The target is the CD-NTase-associated protein 12/Pycsar effector protein TIR domain-containing protein from an unclassified Candidatus Peregrinibacteria, and the binder is a 69-residue minibinder.

Target sequence: MLDFSVEKIQNTIMKVFLSYRFIGEDPRVLKEIIHEICKSLEKAGHSHFCSFWKEDFFNENKFTHQQILEYALKELEGSDVYLAFIKSKDKSEGMLLEAGYALAKKKKFYLAIQKGIGTTFMRKIADKIVEFETLEELYDKLGKLK

Starting binder sequence: DEDDDDEKRQDKKKAIKILEAAADELEKHLANGPKNRKQFKRLVKKLIKAFLALFGDDDDFDFDDFKFH

Predicted starting complex, target first:
């Protein structure tokens, strides 16, 4: 009898590092979006990390901006997938740092990007692109993410 | 089997190696604990620059807005 893994069927569990633009965004709107993205990833069977949920921890421990970035890079190193969420053509220094590190460390590079956004270099490196017109479409697609 | 542009392929391989070296330096910095803000800022800029170089000359990118105080 061959040895069969119990995690076989439709269930490659991944740890997903969620990268997003914070500066210039409405925090209340962003919170709702990140919450739904994380729920969708969990529905697909994946775990996740997002610095957004660590804000109280960073504040309580008086993290500097450098320490927050360092913490994020350590979490990315331990992740299987780098997922960039892009809804704006505005550039984000934090996302560029994380994307560059993810590519250098040979992480799976996924891109969730709104249709019509012209960030062509991210599209060129992505292993998987999840395009969406509406956030509801995004959440549905991420709930089936492999 | 097709027109092999060794110069362009070597340029891309070199750019990827520069990016990997920058990330290795930053990883070493992370493992040893953050002791030097100037060094961290330099490593971050080096990594981002190497990353963007993979996709040609995007001169529109302005690094002056980086605040790592």
């Amino acid at each position: 009898m061959l040895d069969f893994s119990v995690e076989k069927i439709q269930n490659t569990i991944m740890k997903v590092f969620l990268s997003y633009r914070f500066i210039g965004e409405d925090p209340r709107v962003l919170k709702e979006i990140i919450h739904e993205i994380c729920k969708s990833l969990e529905k697909a069977g994946h775990s996740h990390f997002c610095s957004f949920w660590k804000e109280d921890f960073f504040n309580e421990n008086k993290f500097t901006h450098q320490q927050i970035l360092e913490y994020a890079l350590k979490e990315l190193e331990g992740s299987d997938v780098y997922l960039a969420f892009i809804k704006s053509k505005d550039k984000s220094e934090g996302m560029l740092l994380e994307a560059g590190y993810a590519l250098a460390k040979k992480k799976k590079f996924y891109l969730a990007i709104q249709k019509g956004i012209g960030t062509t270099f991210m599209r060129k490196i992505a292993d998987k692109i999840v395009e969406f017109e509406t956030l509801e479409e995004l959440y549905d697609k991420l709930g089936k993410l492999k | 089997d097709e027109d092999d542009d060794d110069e362009k392929r070597q340029d891309k391989k070199k750019a990827i190696k520069i990016l990997e070296a920058a990330a290795d330096e930053l990883e070493k910095h992370l493992a040893n604990g953050p002791k030097n803000r100037k060094q961290f800022k330099r490593l971050v800029k080096k990594l981002i620059k190497a990353f963007l170089a993979l996709f040609g000359d995007d001169d529109d990118f302005d690094f002056d807005d980086f605040k790592f105080h």

All the structures and outcomes described here are computed predictions; none has been measured in an experiment.

## Round 1: D58L

The first substitution is D58L, in the binder's C-terminal loop, and it is predicted to be damaging. D58 has no steady contact with the target, and neither does L58. The visible change is nearby: the binder's F61 no longer packs against K91 and L96 of the target. Why a residue that touches nothing should have this effect is not clear from the contacts. The starting design remains the best design so far.

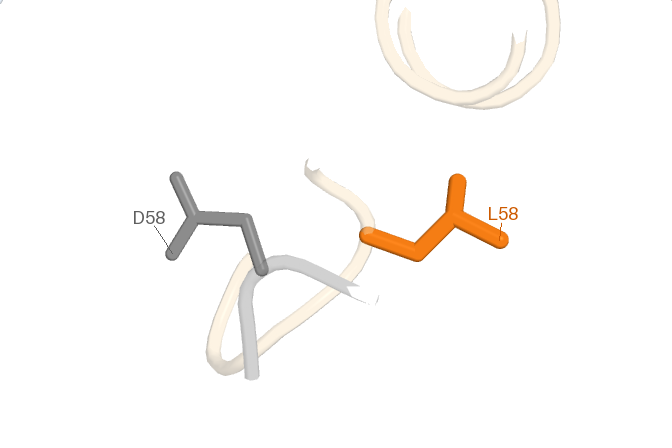
D58L in the binder's C-terminal loop, with the old side chain in gray and the new one in orange; no target residue is close enough to be drawn. Throughout, dashed lines are the polar contacts of just the one model drawn; the description keeps to bonds found in a majority of the models.

## Round 2: E20K and E27Y

Two substitutions on the binder's first helix arrive together, E20K and E27Y, and the modelled interface deteriorates severely. Before the change, E20 forms a salt bridge with the target's K106, while E27 forms one with K105 but also sits close to the like-charged E77. Afterwards neither new side chain can be placed reliably, so there are no new contacts to interpret. K20 would bring a positive charge towards a lysine-rich patch, a likely problem, but the pair cannot be separated here. Neither substitution is kept.

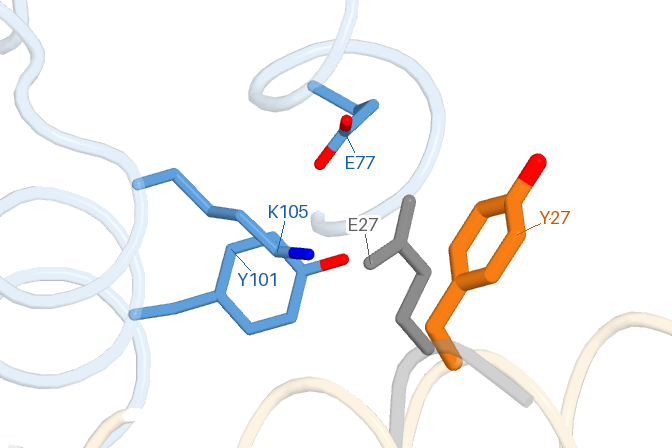
E27Y on the binder's first helix, with the target's E77, Y101 and K105.

## Round 3: E27M

This round changes E27 alone, to methionine, and the substitution is predicted to be advantageous. E27 gives up its salt bridge with K105 of the target, and its awkward closeness to E77 goes with it. M27 packs on the target's L73 and Y101 instead. Its neighbors shift too: L26 loses its packing on those same two residues, while L30 gains Q66 and L69 and loses L73. A plausible reason is that an uncharged, greasy side chain suits L73 and Y101 and has no quarrel with E77. E27M is carried forward in the best design so far.

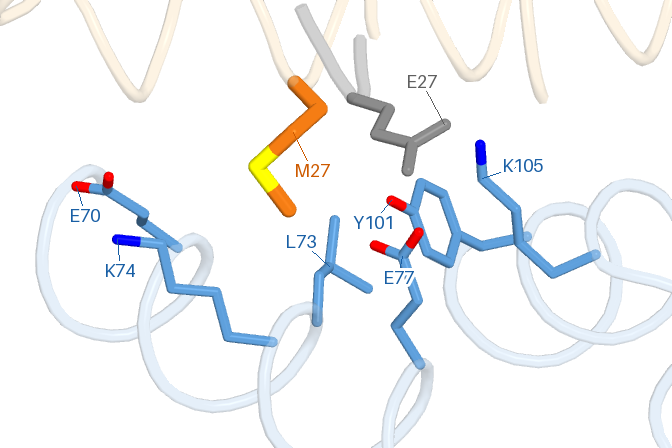
E27M on the binder's first helix, with the target's E70, L73, K74, E77, Y101 and K105.

## Round 4: L19T

L19, near the start of the first helix's contact surface, becomes threonine, and the expected affinity falls heavily. L19 packs on G100, L103 and A104 of the target. T19 makes only faint contact with G100 and A104 and loses L103 altogether. The binder's F55 picks up packing on K124, which does not compensate. Threonine is smaller and more polar than leucine, so it probably fills this greasy spot poorly. L19 stays.

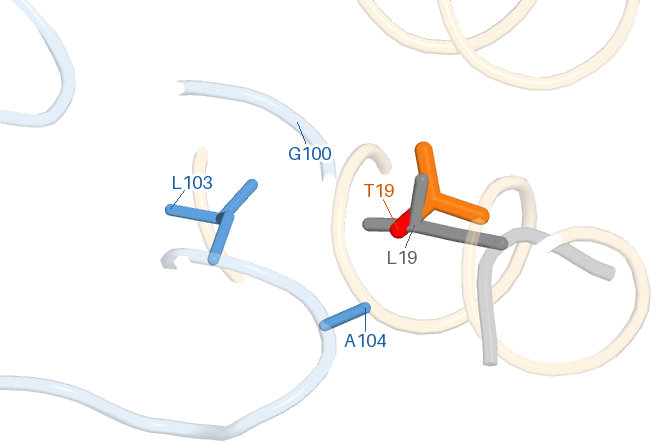
L19T on the binder's first helix, with the target's G100, L103 and A104.

## Round 5: L30Q, F40N and F51L

Three greasy binder residues change at once: L30Q on the first helix, and F40N and F51L on the second. The combination is predicted to be very damaging. Beforehand, L30 packs on the target's Q66, L69 and E70, F40 on Q66 and L69, and F51 on A99, G100, L103, F121 and I125. None of the three replacements has a dependable position in the model. Losing greasy bulk at three contact points is a likely cause, though the share of each is unknown. The best design so far is unchanged.

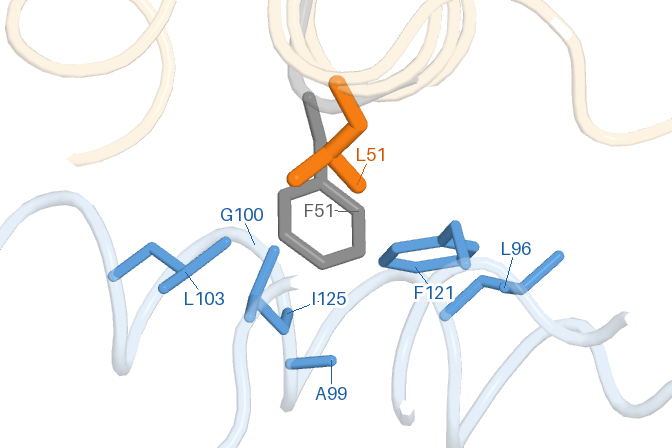
F51L on the binder's second helix, with the target's L96, A99, G100, L103, F121 and I125.

## Round 6: F51W and F55D

Two positions on the second helix change, F51W and F55D, and the modelled interface deteriorates. W51 keeps packing on A99, G100, L103 and F121 of the target and adds L96, F109 and M122, but loses I125. F55 had packed on L103, F121 and I125; D55 keeps only F121, where its side chain also hydrogen-bonds to the backbone. Elsewhere, D57 gains a salt bridge with K91, while L52 loses its packing on F121. A charged group in place of a greasy ring at 55 may be the weak point, but the two changes are not separated. Both are dropped.

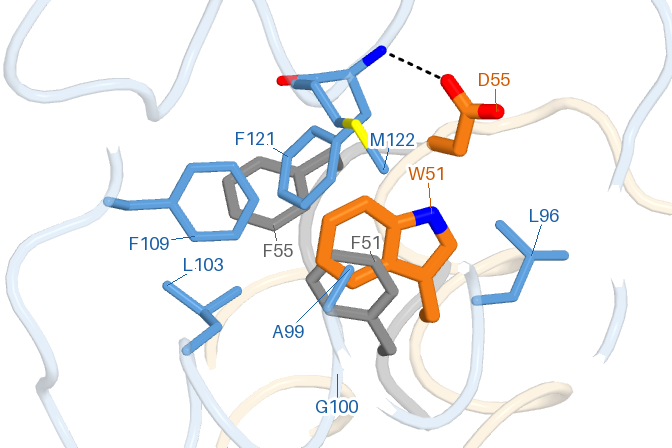
F51W and F55D on the binder's second helix, with the target's L96, A99, G100, L103, F109, F121 and M122.

## Round 7: E20F

Here E20 changes alone, to phenylalanine, with a large predicted loss. E20 packs on A104 of the target and holds a salt bridge with K106. F20 has no trustworthy placement in the model. Phenylalanine offers K106 neither a charge nor a polar group, which may be why it fails here. E20 is retained.

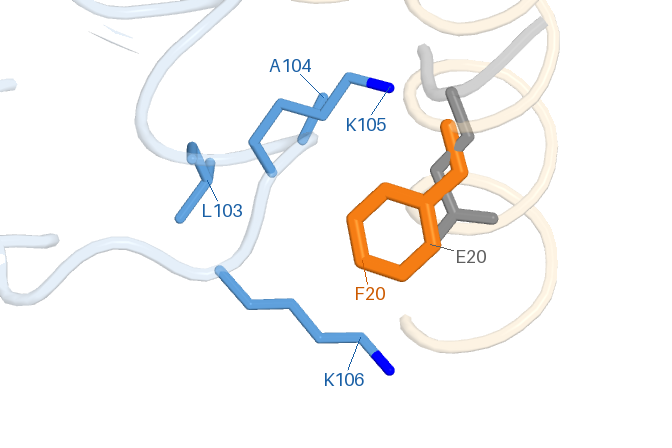
E20F on the binder's first helix, with the target's L103, A104, K105 and K106.

## Round 8: F51Y

F51 becomes tyrosine, a change of a single hydroxyl group, and the substitution is predicted to be strongly damaging. Most of the packing survives: Y51 still meets G100, L103, F121 and I125 of the target and gains L96, though it loses A99. Around it, L19 lets go of G100 and L47 of Y101. The likely reason is that a polar hydroxyl is unwelcome in such greasy surroundings. F51 remains in the best design so far.

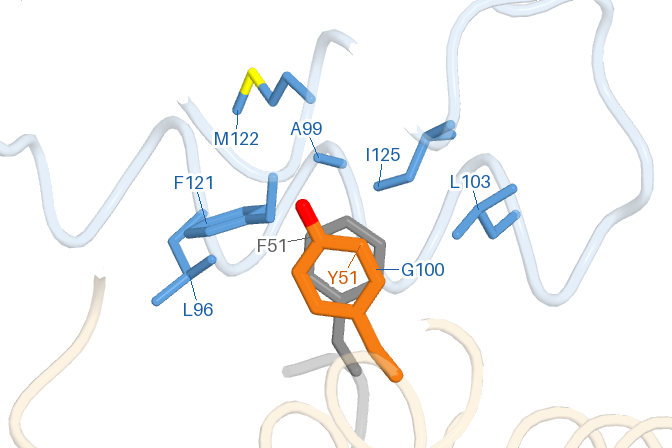
F51Y on the binder's second helix, with the target's L96, A99, G100, L103, F121, M122 and I125.

## Round 9: L19S, L52Q and F68L

This round combines L19S on the first helix, L52Q on the second and F68L in the C-terminal loop. Expected affinity drops drastically. Before the change, L19 packs on the target's G100, L103 and A104, L52 on F121, and F68 on H65 and L69. Afterwards, no position for any of the three can be relied on. Two of the changes put polar side chains where greasy ones had packed, which probably hurts, but the blame cannot be divided. All three are set aside.

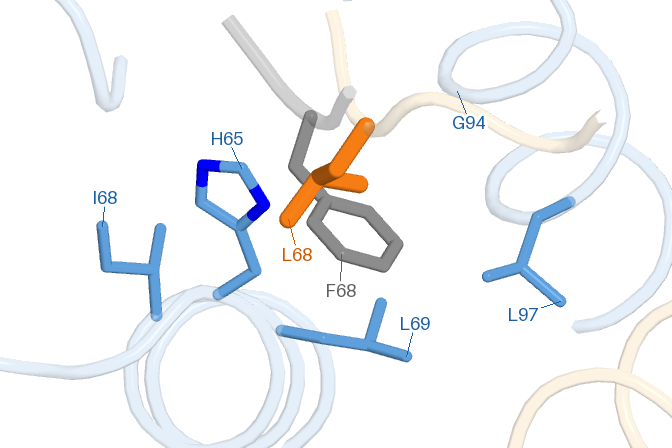
F68L in the binder's C-terminal loop, with the target's H65, I68, L69, G94 and L97.

## Round 10: E20Y and D57E

E20Y on the first helix comes with D57E in the loop after the second, and the pair is tolerated, with essentially no predicted change. Y20 gives up the salt bridge with K106 but packs on both A104 and K106 of the target. At 57, either acid makes only marginal contact with the target's F121. The binder's H69 also gains packing on the target's own Y20. Unlike phenylalanine, tyrosine is both aromatic and polar, which may let it sit beside a lysine. With no gain, neither change is carried forward.

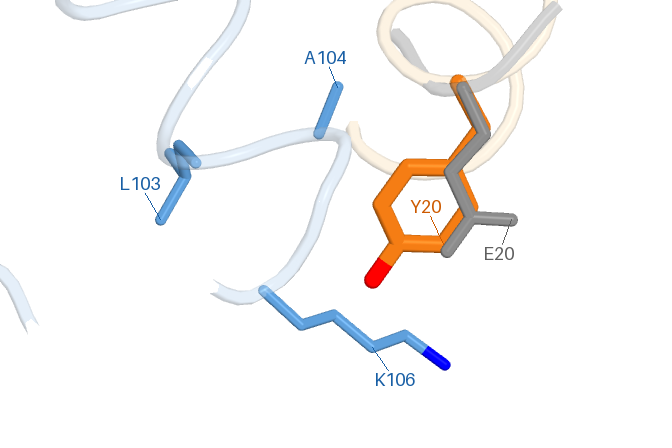
E20Y on the binder's first helix, with the target's L103, A104 and K106.

## Round 11: K35E and D58L

K35E, in the loop between the helices, is paired with D58L, and the modelled interface improves. K35 has no steady target contact; E35 hydrogen-bonds to T64 of the target and packs on T64 and Q66. Nearby, H29 and the backbone of N36 each gain a hydrogen bond to Q66, while P34 loses its packing there. L58 still touches nothing steadily. The new polar contacts around E35 probably help, and D58L was unfavorable alone in an earlier design, but this round does not isolate either one. Both join the best design so far.

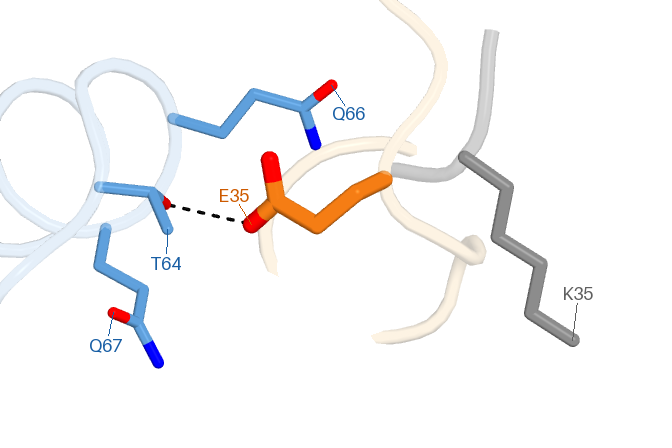
K35E in the loop between the binder's helices, with the target's T64, Q66 and Q67.

## Round 12: H69R

The binder's last residue, H69, becomes arginine, and the substitution is predicted to be damaging. The backbone of H69 hydrogen-bonds to the target's E93. R69 moves to other partners, packing on F22 and forming a salt bridge with E55, both on the target. D59 gains a salt bridge with K91, but E35 loses its contacts with T64. The new charge pairs look favorable on paper, so the contacts give no firm explanation beyond those losses. H69 is kept.

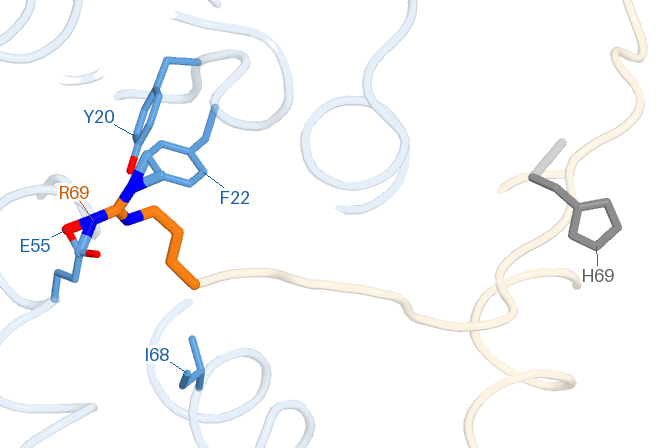
H69R at the end of the binder, with the target's Y20, F22, E55 and I68.

## Round 13: L30R and F66W

L30R on the first helix and F66W in the C-terminal loop are made together, and the modelled interface deteriorates markedly. L30 packs on Q66, L69 and E70 of the target. The side chain of R30 hydrogen-bonds to the backbone of E70 and packs on E70 and K74, leaving Q66 and L69 behind. W66 trades L96 for E93. M27, E35 and N36 each lose a contact as well. Charged arginine is probably a poor stand-in for leucine beside L69, though F66W may contribute. Neither is kept.

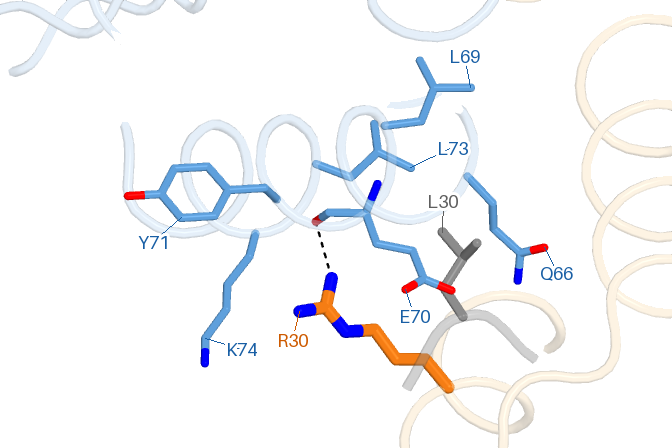
L30R on the binder's first helix, with the target's Q66, L69, E70, Y71, L73 and K74.

## Round 14: N36D

N36, in the loop between the helices, becomes aspartate, and the prediction hardly moves. The residue's backbone hydrogen-bonds to the target's Q66 both before and after, and F40 gains packing on H65. Since the contact belongs to the backbone, the change of side chain probably matters little. N36 stays in the best design so far.

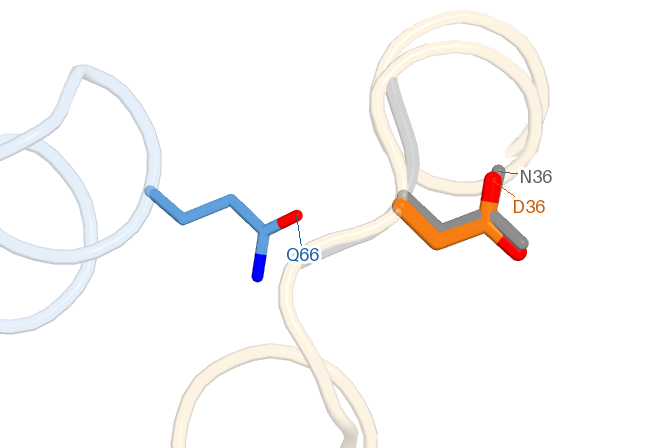
N36D in the loop between the binder's helices, with the target's Q66.

## Round 15: N32S, P34K and F66V

Three substitutions come together: N32S at the end of the first helix, P34K in the loop that follows, and F66V in the C-terminal loop. They are expected to enhance affinity. Position 32 has no steady target contact before or after. P34 only grazes the target's Q66, whereas K34 forms a backbone hydrogen bond to it. F66 packs on L96, and V66 gives that up. The added hydrogen bond is a plausible source of the gain, but nothing here separates the three. All are carried forward.

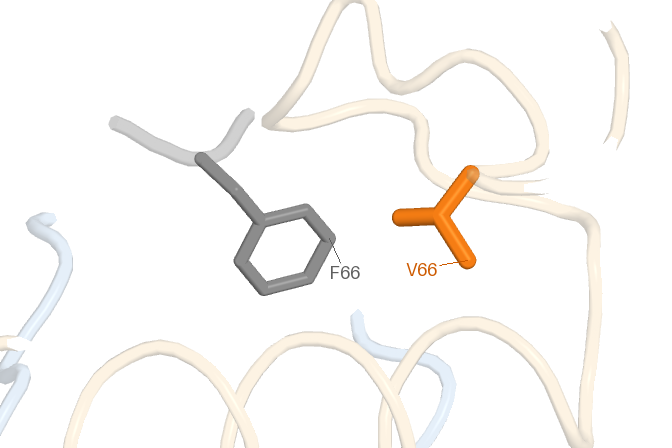
F66V in the binder's C-terminal loop; no target residue is close enough to be drawn.

## Round 16: E20I, A23N and E35Y

E20I and A23N on the first helix join E35Y in the loop between the helices, and the combination is predicted to be highly damaging. E20 had its salt bridge with K106 and packing on A104, A23 packed on Y101, and E35 held T64 and Q66, all on the target. None of the new side chains settles into a pose worth reading. Isoleucine cannot replace the charge at 20, which may contribute, but the three effects are tangled. The best design so far stands.

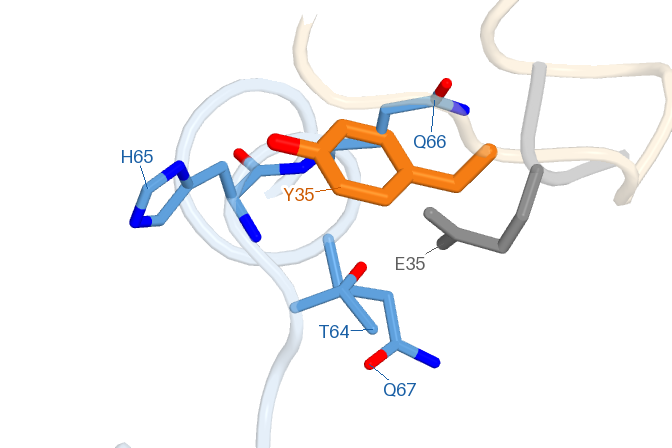
E35Y in the loop between the binder's helices, with the target's T64, H65, Q66 and Q67.

## Round 17: E35Y

Now E35Y is made alone, and expected affinity is reduced, though less severely than in the previous combination. Y35 keeps packing on the target's Q66 and hydrogen-bonds to it, but loses T64. H29, K34 and N36 all lose their hydrogen bonds to Q66. The bulkier tyrosine may disturb this network of small polar contacts. E35 is retained.

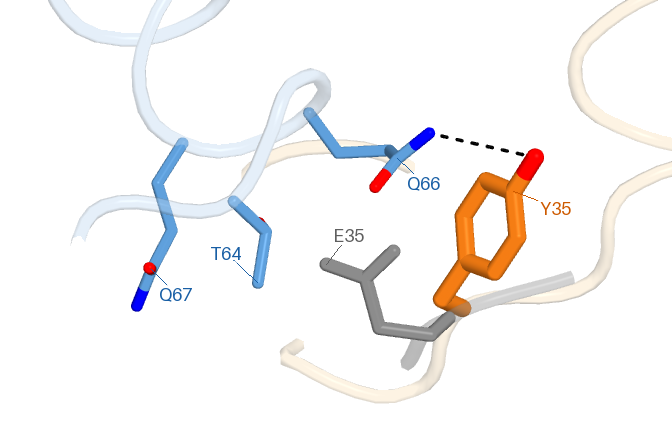
E35Y in the loop between the binder's helices, with the target's T64, Q66 and Q67.

## Round 18: E20D and F51Y

E20D on the first helix is combined with F51Y on the second, and the modelled interface deteriorates greatly. D20 keeps its negative charge but pairs with K105 of the target instead of K106, and loses A104. The side chain of Y51 hydrogen-bonds to the backbone of L96, while its packing on I125 disappears. F51Y was already strongly unfavorable alone in an earlier design, so the hydroxyl is again a likely culprit; the part played by E20D is unresolved. Neither change is kept.

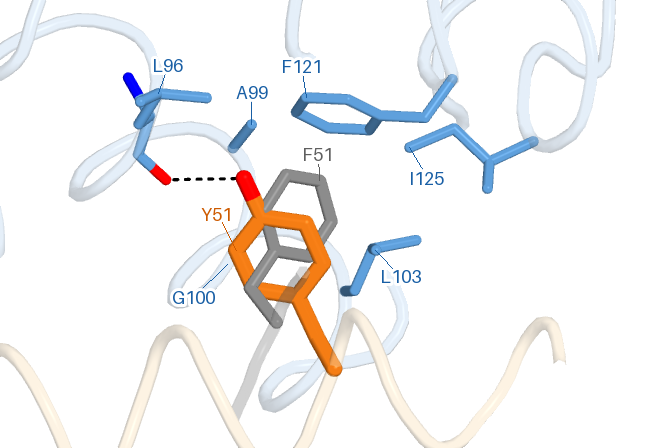
F51Y on the binder's second helix, with the target's L96, A99, G100, L103, F121 and I125.

## The final design

The best design overall is the one from round 15, carrying E27M, N32S, P34K, K35E, D58L and F66V. It is predicted to be far better than the starting design.

Final binder sequence: DEDDDDEKRQDKKKAIKILEAAADELMKHLASGKENRKQFKRLVKKLIKAFLALFGDLDDFDFDDVKFH

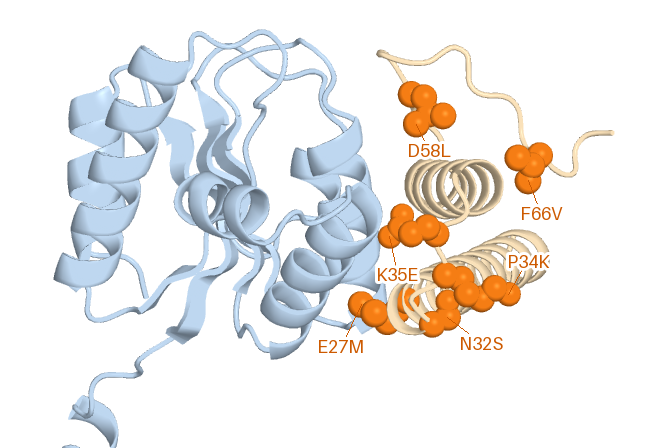
The whole final complex, with the target in pale blue, the binder in pale orange and the side chains that differ from the start as orange spheres.

## What this target wants from a binder

The predictions favor a greasy core across both binder helices. F51 is its clearest anchor, packing among L96, A99, G100, L103, F121 and I125 of the target. Tyrosine fails there even alone, and no combination with leucine or tryptophan does better. L19 should also stay large and greasy, since threonine alone costs a great deal. L30, L52 and F55 look similar, although their polar or charged replacements were tried only alongside other changes. At 27, uncharged methionine beside L73 and Y101 is favored over glutamate near E77.

At the edge of this core, the target's K105 and K106 favor acids at 20 and 24 of the binder. At 20, phenylalanine is predicted to be very damaging; tyrosine is tolerated, at least alongside D57E. Lysine and isoleucine appear only in failing combinations.

The loop between the helices favors small polar contacts with T64 and Q66. Glutamate is preferred to tyrosine at 35, and the backbones of K34 and N36 add hydrogen bonds; at 36, asparagine and aspartate serve equally well. The C-terminal loop is harder to read: D58L is unfavorable alone but present in a winning pair, and F66V arrives with two other changes. H69 is better left as it is than changed to arginine.

What to avoid, then, is polarity or charge in the greasy core, loss of the polar or acidic character facing the lysines, and bulk in the loop beside Q66.